User: A tryptophan sits among several arginines at a site on my target, a DUF1440 domain-containing protein from Microvirga. How does my minibinder meet it?

Target: MQMEHKQESVLAGASKGAVAGGVAVWVMDQVDWYMYNHEDLEARRQTQRVRPGGLDPAHAIANKVAGAFGKELSPRQPHPAGIAVHYSLGIGPGALYGAMQDRAPALGVGRGALFGLGLFLLQDELVNAATGLSARPRQYPWQAHARGLIAHIVYGVVTDTLLRVLKGSGRSTRYARDEQAHFRNGRPAEEARYREDQPFDDQRHAPPSRPYPAEQSRGASSIH

Starting binder: MYQLDDEDGELYEAPSDDADEVEAFIREQGLDPDESSEWFVYDPDQGPYASMYASLQDFLDDLR

This is the structural model for those sequences.
Amino acid sequence: MQMEHKQESVLAGASKGAVAGGVAVWVMDQVDWYMYNHEDLEARRQTQRVRPGGLDPAHAIANKVAGAFGKELSPRQPHPAGIAVHYSLGIGPGALYGAMQDRAPALGVGRGALFGLGLFLLQDELVNAATGLSARPRQYPWQAHARGLIAHIVYGVVTDTLLRVLKGSGRSTRYARDEQAHFRNGRPAEEARYREDQPFDDQRHAPPSRPYPAEQSRGASSIH
Amino acid sequence: MYQLDDEDGELYEAPSDDADEVEAFIREQGLDPDESSEWFVYDPDQGPYASMYASLQDFLDDLR
């Protein structure tokens, strides 16, 4: 039964969340990029100077992984491996958010703003510093913290918005398909008798057979 | 356009994306491409990323 497949909505939610998160990373990058280019030069220099190896955390991860396999990545930024890690770090949490949204509604508070804030605090302010992917938070200028916070709020809100759109589109399609099936089962005489206010109507009295669609009468629809 | 930022806090804005023009600019500024120094190269058209090189010659080699 279609309704009993709600157990598998976790996978569908994760898939939709992954797509939403990936797109949200791109949107976040546009905002982050704009802020970085207009940030006070000395604040930008301080950020660059304190970053371990001059790398943002995603590129630092990519370099550490390459080094584990005895490889050395080009110093040119952006590097494809770093960009891949960067998107993974947004796609992953997006997938998790999409999978967990129905089970943890508190995560949806603020239309994804809480999700974005939590990700910023956990990932950028705690984990990156604790793992050496970034310097201590106190070494960064306030502009770096503000930019990171704003960027992740944008990411969270965009992820949630897109996730709602993707889930709404799926529901609309199922609803339209369910109505078509309902109408086809009652089509010969029942289209006007059964109200459409009961879309889950029991089909124990299924109609005998469905005619396929009749050809249109060409002149009927365009004539007064 | 590349922004070349050294440890001394000097910021140089290259006039072009072409490697030969960038090299000419570097030499025109009195910089030695072979000098060992920590350089951050930033391209505002590529995103919020800065590449770190041990010399400007390393950057020029990577650009070519």

Model: Everything said here about structures and binding comes from computational prediction, not measurement. Binder P48 rests against that tryptophan, target W33, while binder Y49 nestles among target D56, H59, Q77, P78 and I83. Binder D5 forms a salt bridge with target R45. Each replacement alters the working design, the best binder so far.

User: Is the A50G mutant a weaker or stronger partner?

Model: Apparently neither, as modelled. This loop position trades packing against target Q48 for a backbone hydrogen bond to target Q77, perhaps an even exchange. Alanine stays.

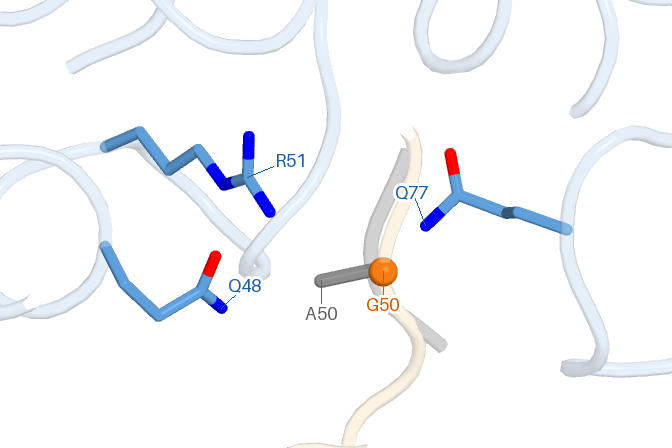
A50G beside target Q48, R51 and Q77, with the old side chain gray, the new residue orange and target residues blue. Throughout, dashed lines are the polar contacts of just the one model drawn; a bond that most other predictions lack is treated as absent in the text.

User: Would M52F make a stronger or weaker candidate?

Model: Stronger, the prediction suggests. The strand methionine grazes target G53 and P75, whereas phenylalanine makes no lasting contact, so direct packing cannot explain it. Elsewhere, binder P48 gains a backbone hydrogen bond to target R51. M52F is kept.

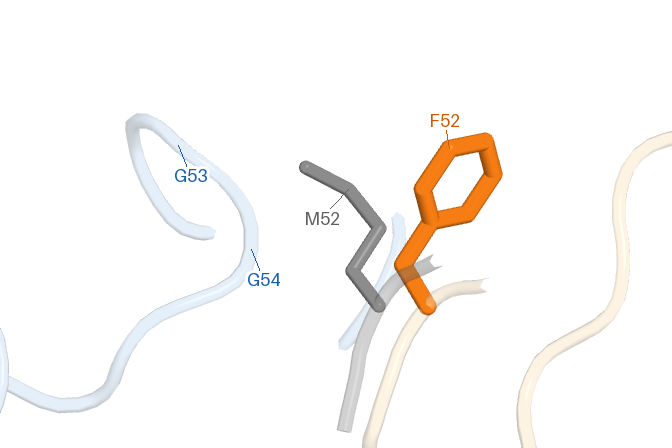
M52F with target G53 and G54.

User: Is D8E/P48T likely to reinforce the interaction?

Model: No, it is predicted to undermine it severely. Loop residue 8 skims target R45 either way. Threonine adds packing against target D32 and W33 but loses the bond to R51. Losing proline's rigidity may hurt, though neither replacement is isolated here. Both are dropped.

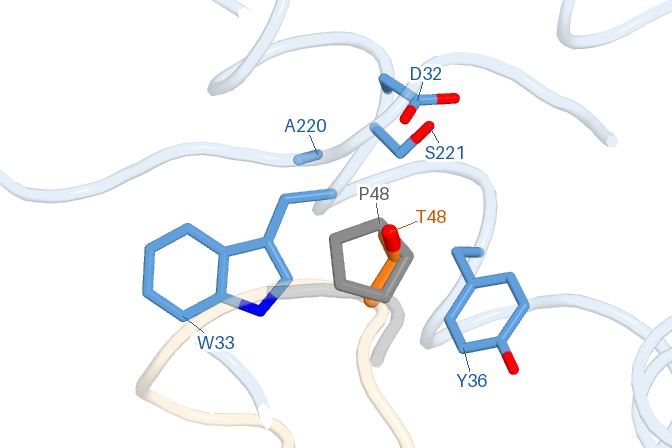
P48T with target D32, W33 and Y36.

User: Would ordering L63M give me a better binder?

Model: No, expect an equivalent one. The helix leucine only brushes target R76, and methionine finds no stable contact, so little changes. Leucine stays.

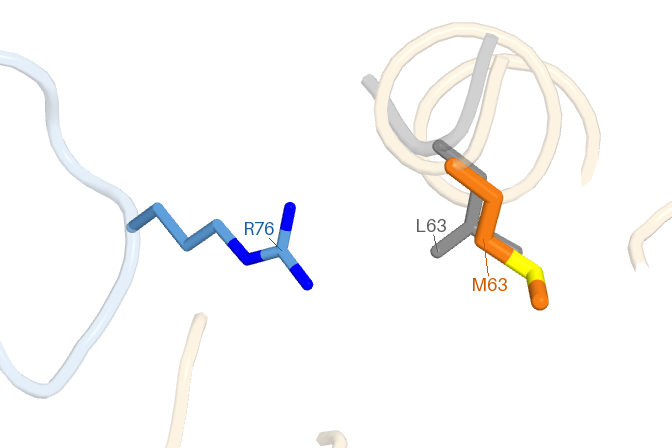
L63M with target R76.

User: Say we engineer in E7H/V22I. Gain, loss or no real change?

Model: No real change in predicted binding. Loop residue 7 gives up a salt bridge with target R49 for packing against target R45 and Q48, which may compensate. Helix residue 22 has no consistent contact either way. Neither is kept.

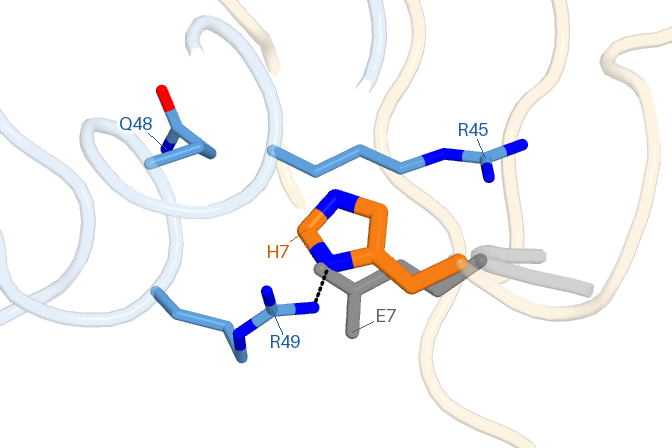
E7H with target R45, Q48 and R49.

User: Is the E7L/L63H mutant a weaker or stronger partner?

Model: Stronger, it appears from the model. Leucine lies against target R45, Q48 and R49, plausibly using their hydrocarbon stems, and its backbone hydrogen-bonds to R49. Histidine turns a glancing contact with target R76 into packing and a hydrogen bond. Either could contribute, and both join the working design.

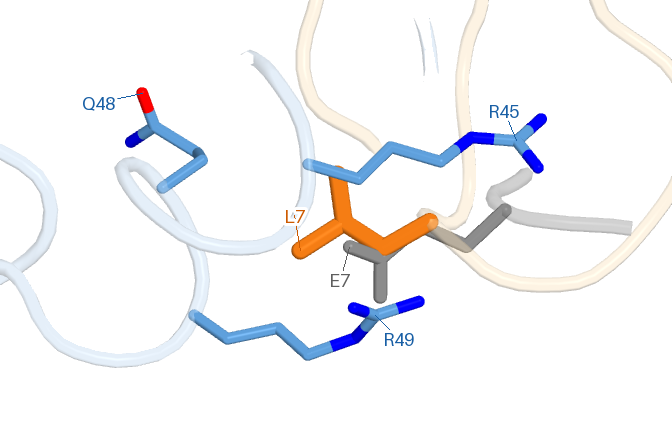
E7L with target R45, Q48 and R49.

User: Would F40L be a stronger or weaker candidate?

Model: Much weaker, by prediction. This strand position still meets target Q48, but binder L7 no longer does. The broad aromatic ring may organize that patch in a way leucine cannot. Phenylalanine stays.

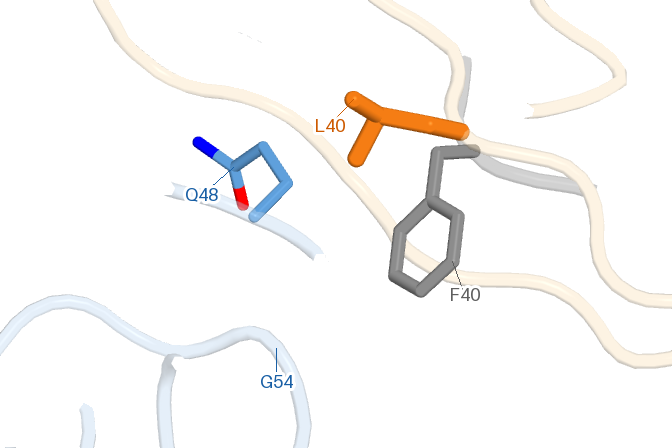
F40L with target Q48 and G54.

User: Is V22I/A50G likely to reinforce the interaction?

Model: No, the modelled interaction is badly undermined. Residue 22 still lacks a lasting contact and residue 50 remains marginal, yet the binder shifts. Its Y42 leaves target Y36 and R44, and its Q3 loses a hydrogen bond to target R44. The pair is discarded.

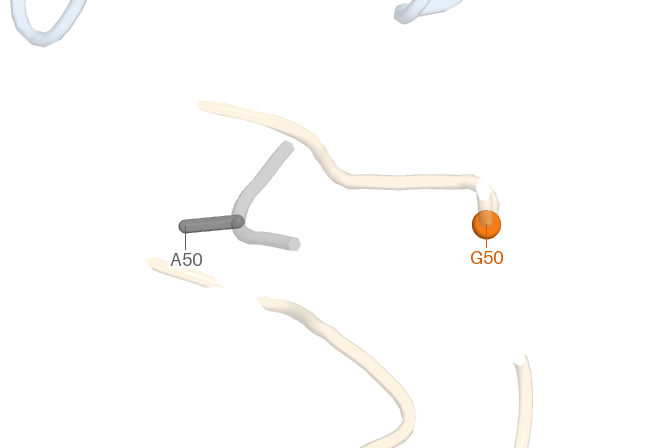
A50G, with the old binder laid onto the new pose.

User: Would ordering L7H/D45K give me a better binder?

Model: No, expect a worse one. Histidine keeps target R45 and Q48 but loses leucine's packing and backbone bond with R49, a possible cause. Binder loop residue 45 only grazes target W33 with either charge. Neither carries forward.

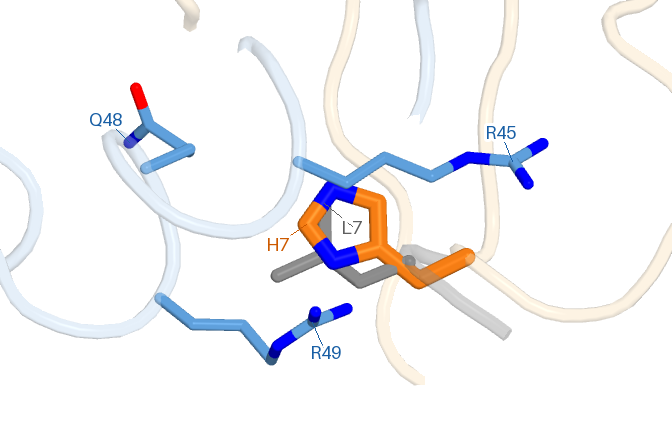
L7H with target R45, Q48 and R49.

User: Say we introduce P44M/Y53E. Gain, loss or no real change?

Model: A large predicted loss. In the working design, the backbone of loop residue P44 hydrogen-bonds to target W33, and strand residue Y53 leans on target P75. The mutant cannot be placed reliably, so its contacts offer no explanation. Both are rejected.

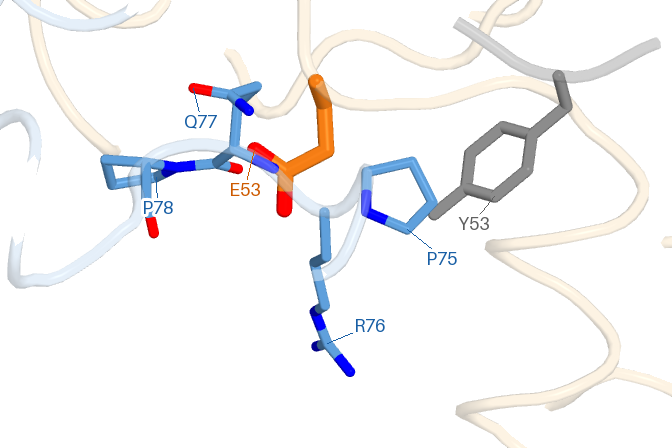
Y53E laid onto the earlier design's pose, with target P75, R76, Q77 and P78.

User: Is L7H alone a weaker or stronger partner?

Model: Far weaker, as computed. Here histidine packs only against target R49, losing target R45, Q48 and the backbone bond. Leucine stays, its nonpolar branch apparently fitting this patch better. The contacts do not clearly explain the milder loss alongside D45K.

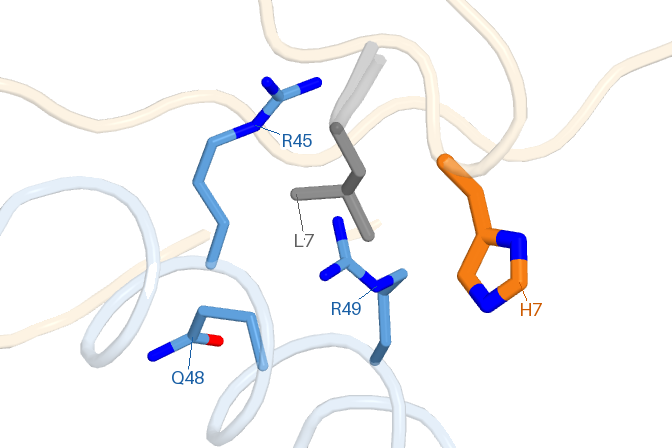
L7H beside target R45, Q48 and R49.

User: Would A50G alone now be a stronger or weaker candidate?

Model: Much weaker, the model suggests. Residue 50 hardly meets the target, but the pose shifts again, and binder Q3 and Y42 lose the same contacts without V22I. Glycine may loosen the loop in a way the starting design tolerates and this one does not. Alanine remains.

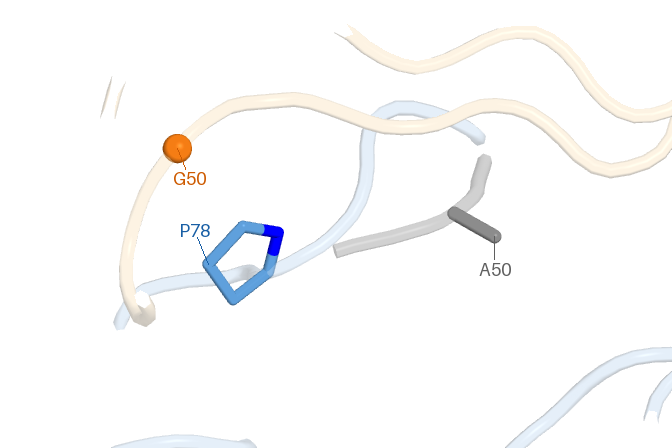
A50G near target P78, with the old binder laid onto the new pose.

User: Is D5S likely to reinforce the interaction?

Model: No, it is expected to weaken it greatly. The strand aspartate forms salt bridges with target R44 and R45, while uncharged serine merely brushes R45. Losing that charge pairing is the likely cause, and aspartate stays.

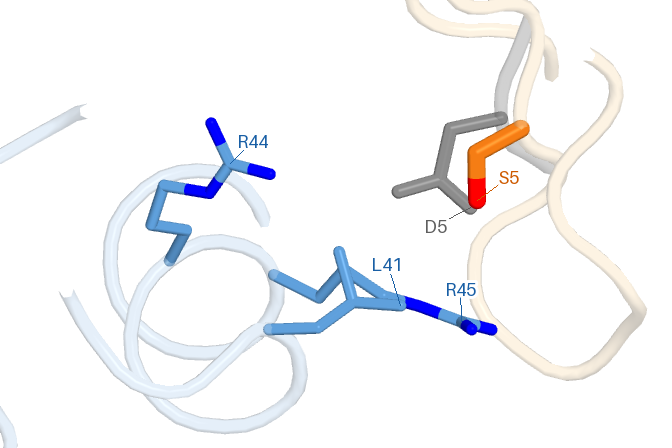
D5S with target L41, R44 and R45.

User: Would ordering Y2W/P44D give me a better binder?

Model: Yes, a better one is predicted. Strand residue 2 goes from grazing target R76 to no lasting contact, and binder residue 44 keeps its backbone bond to target W33. The benefit may be indirect: binder Q3 gains a hydrogen bond to target N37, and binder Y42 to target Y36 and Q48. Both replacements are kept, with neither earning sole credit.

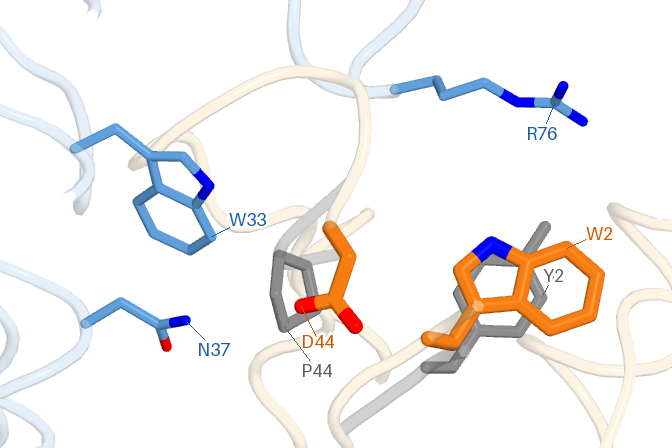
P44D and Y2W with target W33, N37 and R76.

User: Say we engineer in D8E alone. Gain, loss or no real change?

Model: A loss in computed binding. Aspartate's backbone now hydrogen-bonds to target R45, which glutamate only skims. Binder Q3, Y42 and D44 also lose contacts, suggesting the longer side chain unsettles the fit despite its identical charge. Aspartate stays.

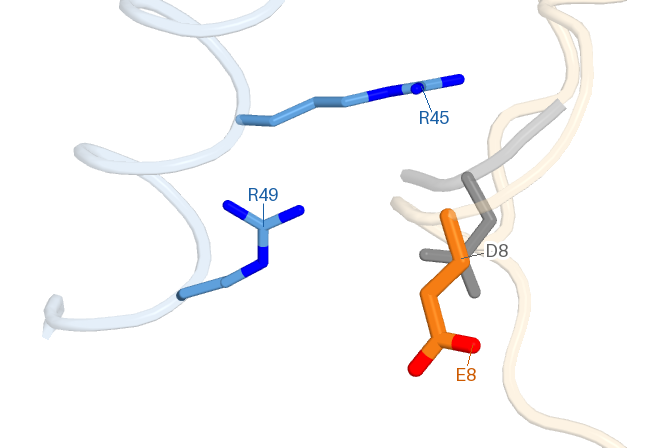
D8E with target R45 and R49.

User: Which design comes out best?

Model: The one carrying Y2W/E7L/P44D/M52F/L63H, predicted to bind far better than the start, with a confidently modelled interface.

Final binder: MWQLDDLDGELYEAPSDDADEVEAFIREQGLDPDESSEWFVYDDDQGPYASFYASLQDFLDDHR

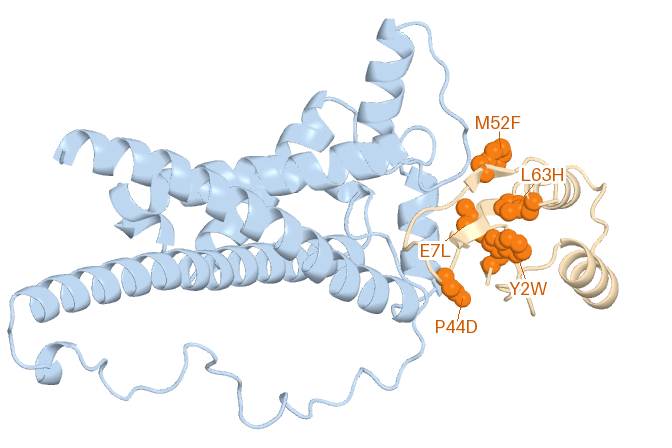
The final complex, target pale blue and binder pale orange, with side chains that differ from the start as orange spheres.

User: What does this target want from a binder?

Model: The predictions favor meeting its arginines with both charge and packing. Acidic binder D5 and D62 pair with target R45 and R76 respectively, while nonpolar binder L7 lies along target R45 and Q48, and binder H63 rests on target R76.

They also favor aromatic binder F40 against target Q48. Binder Y42, against target Y36 and R44, and binder Y49, near target H59 and P78, carry further contacts, though neither is varied. In the loops, they favor retaining binder D8, P48 and A50. The changes to avoid in this binder are removing the charge at 5, histidine at 7, a longer acid at 8, leucine at 40 and glycine at 50.